A protein surface made largely of β-strands poses a mixed chemical problem: its exposed backbone needs hydrogen-bond partners once water is displaced, while charged and nonpolar side chains sit close together and need different neighbors. Here that surface belongs to a DUF971 domain-containing protein from Chloroflexota, and the binder is a nanobody (VHH). All structures and binding effects described below are predicted by computation, and none has been measured.

Target sequence: MGHKPTGIKANRSARTLTITWDDGHISEYSFAGLRAICPCVECKGGHENMGTPADPRLVREAHNPDLNLQQIQQVGGYAIQFMWSDGHWAGIYTWEYLRQACPCEVCATDD

Starting nanobody: QVQLQESGGGLVQAGGSLRLSCTTSGFTSSITIISWFRQAPGEEREFVGAINRRGTYTDYADSVKGRFTISRDNAKNTFYLQMNSLKTEDTAVYYCAATDIYIGGRPTESLYDYWGQGTQVTVSS

The two are predicted to dock like this:
Amino acid sequence: MGHKPTGIKANRSARTLTITWDDGHISEYSFAGLRAICPCVECKGGHENMGTPADPRLVREAHNPDLNLQQIQQVGGYAIQFMWSDGHWAGIYTWEYLRQACPCEVCATDD
Amino acid sequence: QVQLQESGGGLVQAGGSLRLSCTTSGFTSSITIISWFRQAPGEEREFVGAINRRGTYTDYADSVKGRFTISRDNAKNTFYLQMNSLKTEDTAVYYCAATDIYIGGRPTESLYDYWGQGTQVTVSS
Repeated sequence: MGHKPTGIKANRSARTLTITWDDGHISEYSFAGLRAICPCVECKGGHENMGTPADPRLVREAHNPDLNLQQIQQVGGYAIQFMWSDGHWAGIYTWEYLRQACPCEVCATDD
Repeated sequence: QVQLQESGGGLVQAGGSLRLSCTTSGFTSSITIISWFRQAPGEEREFVGAINRRGTYTDYADSVKGRFTISRDNAKNTFYLQMNSLKTEDTAVYYCAATDIYIGGRPTESLYDYWGQGTQVTVSS
């Protein structure tokens, strides 16, 4: 089965979110990157694109310097929502989705 | 920016009680956990207790459990540490600290984003 987080910490000054996973892996995502890969139907561009994996290059390359994170909400035991400063909140990010999108050098070379 | 200010410290006899206050200001809606730490002279800073923003979760160090209670007053943006049955070993500078957005177990000291300046508590025998 997929990995689950053991800790999630936002750094609103650096505009990053860090996930520590149950296998000891640590993922760091920029807020811009997380916003760019939002999995909601609007951000995916239609229902036909729902469930497609994130592009980790978008996470690394996204630029959105004014975006901040206002709140988070866990969804059951399997996902998280983000409430962004631009008013967007519809995306439900599963742990599998987030792990697949991890932008670190180790995960990037597995592509 | 979030600011924390402790108050309520002072001199108290052993067996007595004291209530510390931590007033929060700034953008506090993202704060998840508020905690009290303490540091005696020549010692490392130690965790005393924590409360989540909603007040539904509290956590205490074994050395203070049953004697100290953390509570909150949403109307005043203030968190309290009620200290009862005080002992001379409770003498320390007490710090209020807060995490920004966080999910996990008890945060390690490095995860606290905001710290107050501290208030001295002295317990005389």

Residues are numbered sequentially along each chain, without an antibody numbering scheme. In the starting model, CDR3 residues Ile101 and Ile103 form backbone hydrogen bonds with target Ala10 and Ile8, respectively, and both touch target Ile72. Binder Tyr102 and Leu111 lie against target Lys9, which forms a salt bridge with binder Asp113. Binder Phe27 and Asp100 contact target Arg12, and the backbone of binder Ser29 bonds to target Gln71. Each mutant is compared with the parent, meaning the best design up to that point.

Ile101→Trp, in CDR3, is computed to be strongly favorable. Tryptophan keeps the backbone bond to target Ala10 and the packing against Ala10, Leu69 and Gln71, while exchanging contact with Ile72 for Arg12 and Gln70. The broad indole probably covers this patch more fully than isoleucine does. Nearby, binder Thr99 and the Asp100 backbone gain hydrogen bonds to target Lys9, and binder Tyr102 reaches target Gly7. The binder gives up the Ser29 bond and the packing of Phe27 and Asp100 against target Arg12. This mutant becomes the parent.

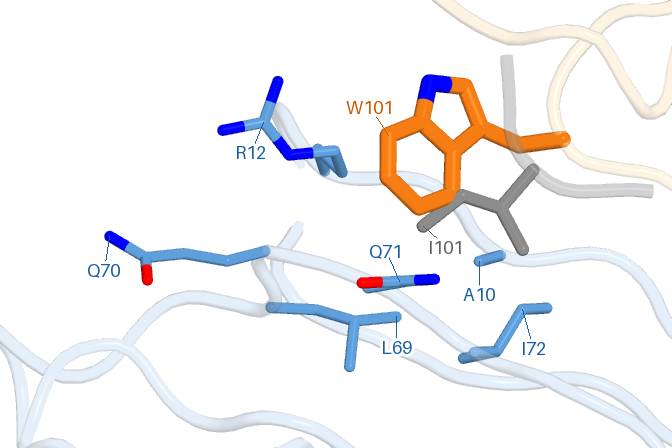
Ile101→Trp, with the old side chain in gray, the new one in orange, and target Ala10, Arg12 and Leu69 through Ile72 in blue. Throughout, dashed lines are the polar contacts of just the one model drawn; a bond that most other predictions lack is treated as absent in the text.

Ser110→Arg, farther along CDR3, is computed to be strongly unfavorable. The serine has no persistent contact with the target, and the mutant cannot be placed reliably, so no particular lost interaction explains the result. A long cationic side chain may disturb the loop or be poorly tolerated near a site bearing lysine and arginine.

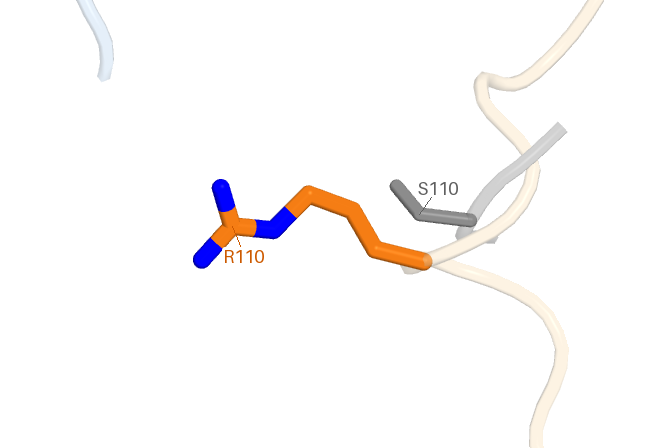
Ser110→Arg, with no target residue near enough to be drawn.

For Leu111→Asp, the computed effect is strongly unfavorable. In this parent the CDR3 leucine only grazes target Lys9, and with aspartate the model finds no dependable binding mode. Although a carboxylate near lysine looks attractive, the leucine's nonpolar bulk may matter more, perhaps by supporting the loop.

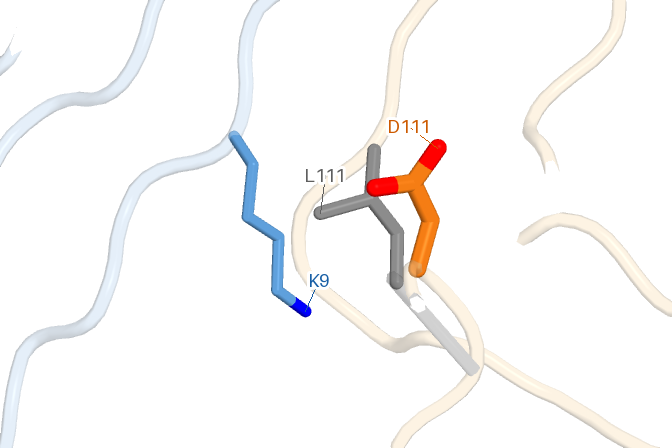
Leu111→Asp beside target Lys9, with the mutant overlaid on the parent's pose.

At the base of CDR3, Thr99→Ile is computed to be favorable. The threonine's hydrogen bond to target Lys9 gives way to packing against the same residue, which plausibly suits the lysine's long hydrocarbon stem. Target Arg12 gains a hydrogen bond from binder Thr28 and a salt bridge with binder Asp100. Binder Leu111 replaces Asp100 as a backbone partner for Lys9, while binder Ile103 loses contact with target Ile72. Ile99 is carried forward alongside Trp101.

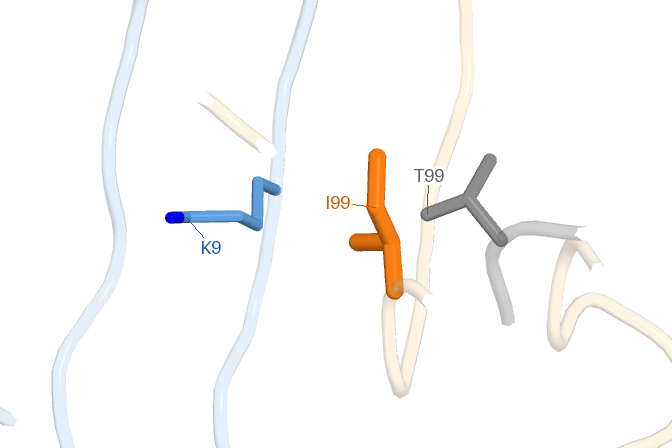
Thr99→Ile beside target Lys9.

The CDR3 substitution Tyr112→Leu is computed to be unfavorable by a large margin. Neither side chain makes lasting contact with the target, yet binder Thr28 and Asp100 lose their hydrogen bond and salt bridge to target Arg12, and the backbone bond between binder Gly105 and target Thr6 disappears. Losses at both ends of the site suggest that the tyrosine ring helps hold CDR3 in shape.

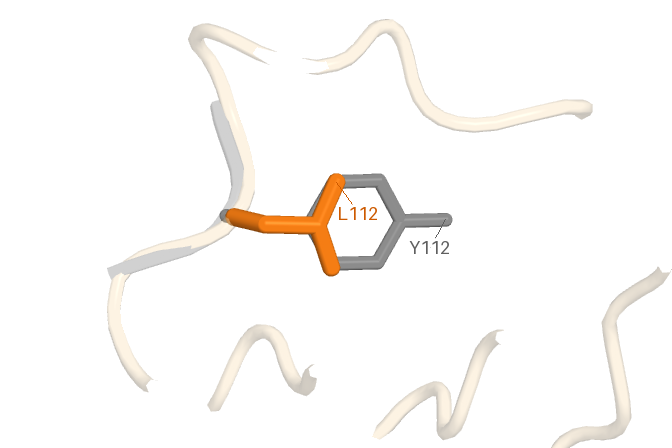
Tyr112→Leu, with the parent overlaid on the mutant's pose and no target residue close enough to show.

Ile103→Arg has a strongly unfavorable computed effect. In the parent, this CDR3 residue pairs its backbone with that of target Ile8, whereas the mutant has no well-defined position on the target. Arginine could make the same backbone bond in principle, so the likely difficulty is fitting a long, charged side chain beside a nonpolar part of the strand.

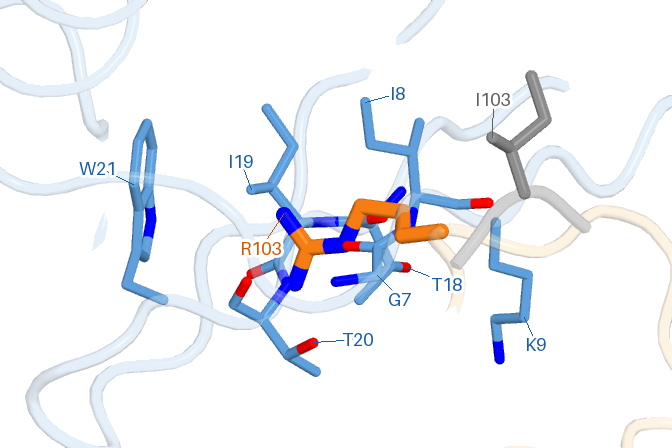
Ile103→Arg overlaid on the parent's pose, with target Gly7 through Lys9 and Thr18 through Trp21.

Ile99→Val is computed to be unfavorable. Valine still rests against target Lys9, but the Thr28 hydrogen bond, Asp100 salt bridge and Leu111 backbone bond that the binder gained with Ile99 are lost. The Asp100 backbone returns to Lys9, and binder Ile31 and Ile103 touch target Ile72, without making up the difference. Since valine and threonine are similar in size, isoleucine's extra carbon appears to matter beyond simply being nonpolar.

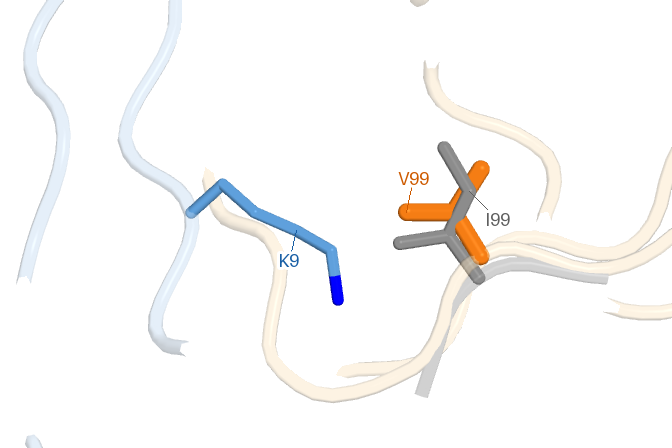
Ile99→Val beside target Lys9, with the parent overlaid on the mutant's pose.

In CDR1, Ile31→Lys is computed to be favorable. Neither residue holds a steady contact with the target, and the contacts offer no explanation for the gain. One possibility is that lysine is better suited than isoleucine to a position facing water. The parent now carries Lys31, Ile99 and Trp101.

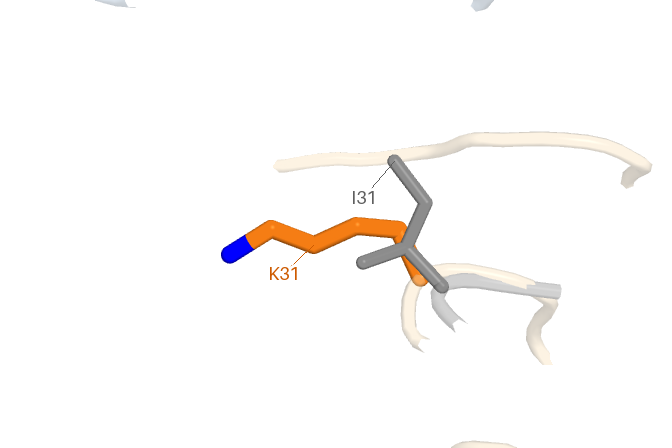
Ile31→Lys, with no target residue within drawing distance.

Asp100→Trp, in CDR3, is computed to be highly unfavorable. The aspartate forms a salt bridge with target Arg12 and a hydrogen bond to its backbone, and tryptophan keeps neither. Instead, Trp100 takes over the backbone pairing with target Ala10 from binder Trp101, which shifts toward target Gly7 and Lys9. Binder Tyr102 now pairs with target Ile8, and binder Thr28 releases Arg12. The loop appears to slip along the strand by one residue when the acidic anchor is replaced.

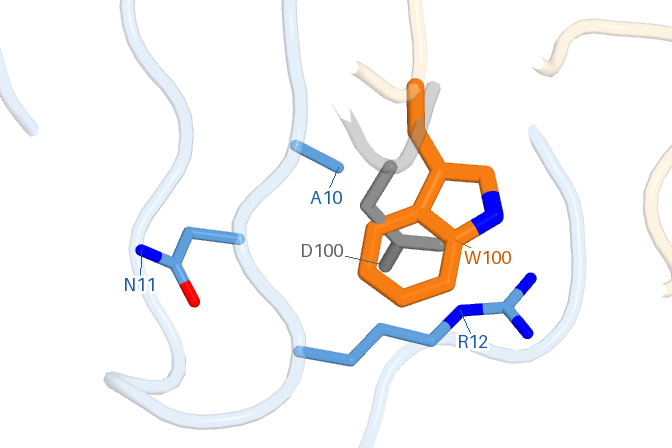
Asp100→Trp with target Ala10, Asn11 and Arg12.

Thr28→Ala, in CDR1, is computed to be about neutral. Alanine lacks the hydroxyl and loses the hydrogen bond to target Arg12, with no new contact in its place. That bond seems to contribute little, possibly because binder Asp100 already engages the arginine. The parent keeps Thr28.

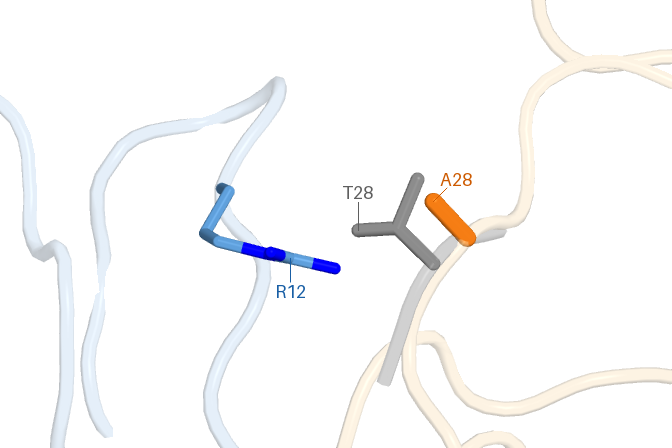
Thr28→Ala near target Arg12.

With Thr28→Lys, computed binding is essentially unchanged. The hydrogen bond to target Arg12 is again lost, and lysine finds no stable partner on the target. Its flexible side chain can probably turn toward solvent and avoid repulsion from the arginine. The substitution is not kept.

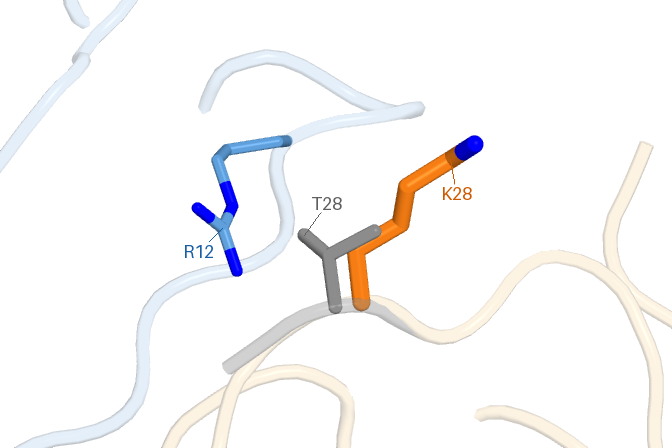
Thr28→Lys near target Arg12.

Tyr114→Gln, at the end of CDR3, is computed to be unfavorable. Tyrosine hydrogen-bonds to target Asn11 and Ser13, where the strand runs into a loop, while glutamine makes no sustained contact. Glutamine has suitable donor and acceptor groups, but it probably lacks the reach and rigidity that the ring gives the tyrosine hydroxyl.

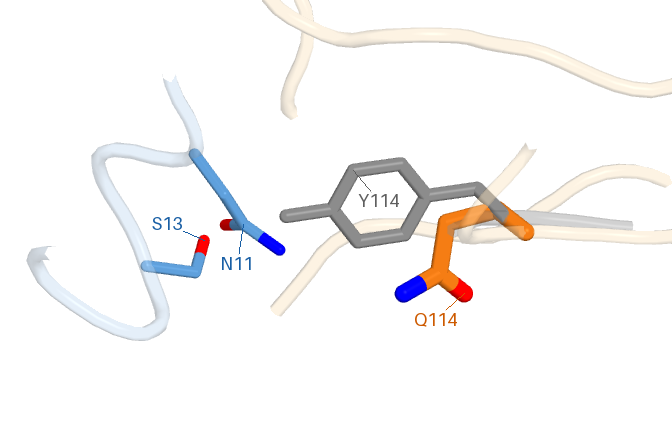
Tyr114→Gln with target Asn11 and Ser13.

The computed effect of Tyr102→Ser is strongly unfavorable. This CDR3 tyrosine lies across target Gly7, Ile8 and Lys9, and without it no reliable complex emerges. Because glycine has no side chain, Gly7 leaves a flat stretch of strand that an aromatic ring can cover. Serine is presumably too small to do so.

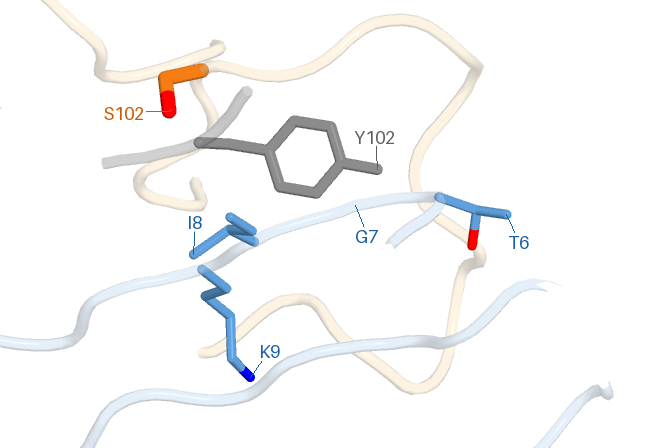
Tyr102→Ser overlaid on the parent's pose, with target Thr6, Gly7, Ile8 and Lys9.

Leu111→Asp, this time in the parent carrying Lys31 and Ile99, is computed to be unfavorable. Here leucine packs against target Lys9 and Thr20 and bonds to Lys9 through its backbone. Aspartate preserves the backbone bond but loses the packing and forms no salt bridge, and binder Thr28 also loses its bond to target Arg12. The penalty is milder than before, but both backgrounds point to a preference for a nonpolar side chain.

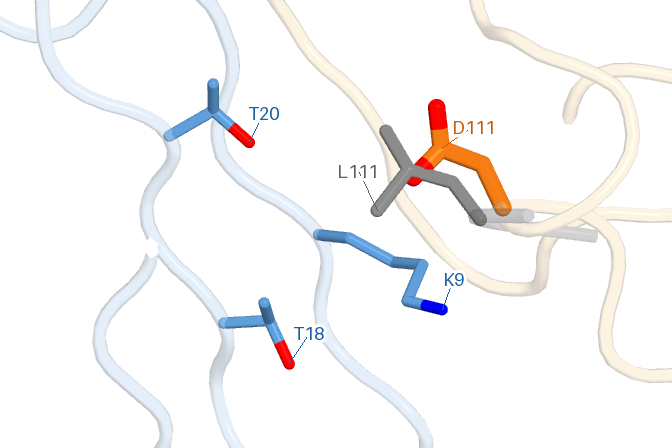
Leu111→Asp with target Lys9, Thr18 and Thr20.

Tyr102→Arg is computed to be very unfavorable. The parent's ring spans target Gly7 through Lys9, while the arginine mutant cannot be positioned with confidence. Taken with the serine result, this suggests that size alone is insufficient and that a flat, uncharged ring is preferred. Arginine may also be repelled by target Lys9.

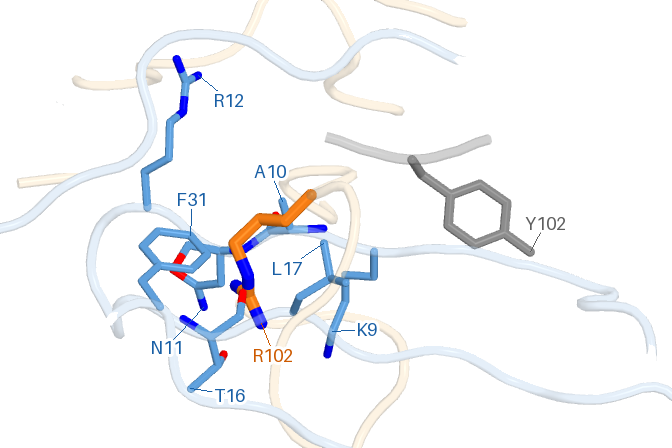
Tyr102→Arg overlaid on the parent's pose, with target Lys9 through Arg12, Thr16, Leu17 and Phe31.

In the middle of CDR3, Gly104→His is computed to be strongly unfavorable. Glycine makes only faint contact with target Thr6 and Gly7, and the histidine mutant yields no trustworthy bound arrangement. There may be too little room for a side chain, or the loop may need backbone angles that glycine adopts most easily.

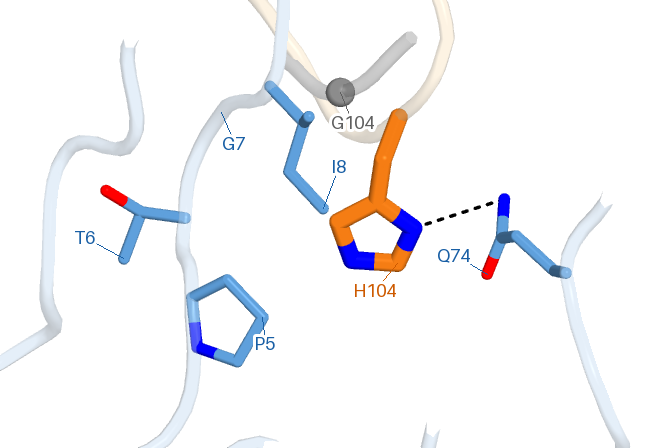
Gly104→His with target Pro5 through Ile8 and Gln74.

For Gly104→Pro, the computed change is large and unfavorable. Proline still brushes target Thr6, but it no longer touches Gly7, and neighboring binder Gly105 loses its backbone bond to Thr6. The proline ring restricts the backbone and probably steers the loop away from the strand. Both substitutions at this position are consistent with a need for glycine's small size and flexibility.

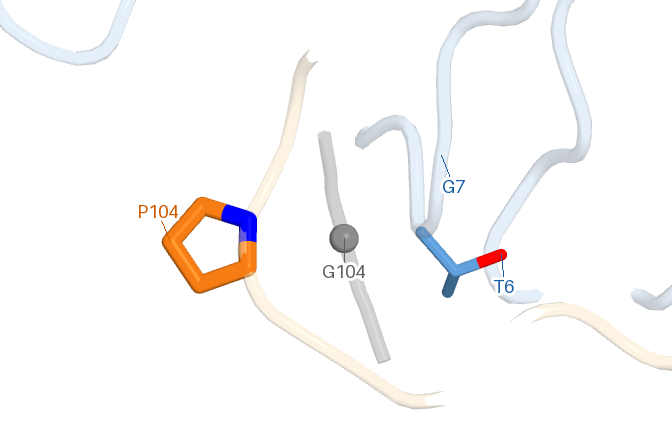
Gly104→Pro with target Thr6 and Gly7.

Thr28→Trp is computed to be roughly neutral. The hydrogen bond to target Arg12 disappears, and the indole settles nowhere on the target. With small, cationic and aromatic replacements all tolerated, this CDR1 position appears peripheral to the interface. The parent is retained.

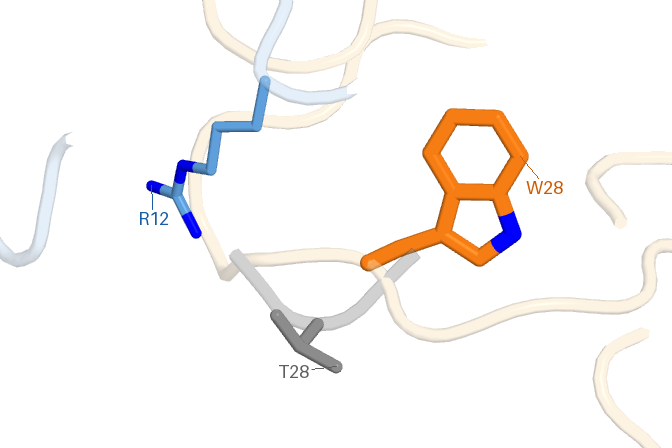
Thr28→Trp near target Arg12.

The best design overall is Ile31→Lys/Thr99→Ile/Ile101→Trp. It is computed to be far more favorable than the starting nanobody, and its interface is predicted with confidence.

Final sequence: QVQLQESGGGLVQAGGSLRLSCTTSGFTSSKTIISWFRQAPGEEREFVGAINRRGTYTDYADSVKGRFTISRDNAKNTFYLQMNSLKTEDTAVYYCAAIDWYIGGRPTESLYDYWGQGTQVTVSS

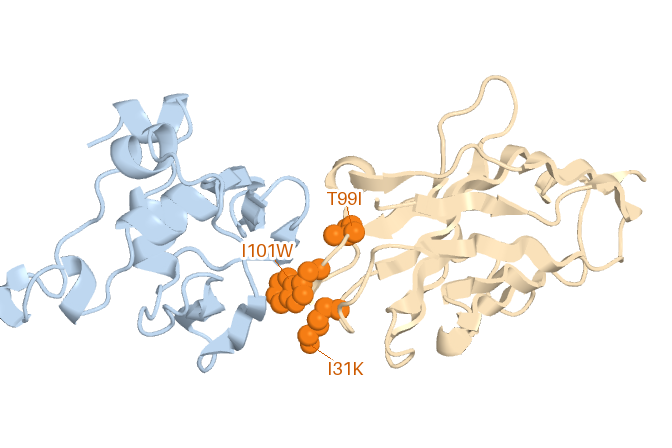
The whole final complex, with the target in pale blue, the binder in pale orange, and the side chains of Ile31→Lys/Thr99→Ile/Ile101→Trp as orange spheres.

Against this target, the predictions favor a CDR3 that runs alongside the exposed strand, pairing the backbones of binder residues 101, 103 and 105 with target Ala10, Ile8 and Thr6. Large, mostly nonpolar side chains accompany this pairing. In the final model, Trp101 lies against target Ile8, Ala10 and Ile72, Tyr102 covers target Gly7 through Lys9, and Ile103 meets target Ile8 and Gln74.

Around target Lys9, the favored arrangement combines nonpolar packing from binder Ile99 and Leu111 with a salt bridge from Asp113. Toward the adjoining loop, the predictions favor an acidic residue at binder position 100 for target Arg12, and tyrosine at 114 to reach target Asn11 and Ser13. Binder Gly104, Tyr112 and Lys31 are preferred over the alternatives tried despite making little or no contact, while position 28 tolerates varied chemistry. The changes to avoid, as modelled, are arginine at 102, 103 or 110, aspartate at 111, tryptophan at 100, a shorter side chain at 99, loss of the aromatic ring at 102, 112 or 114, and a bulky or rigid residue at 104.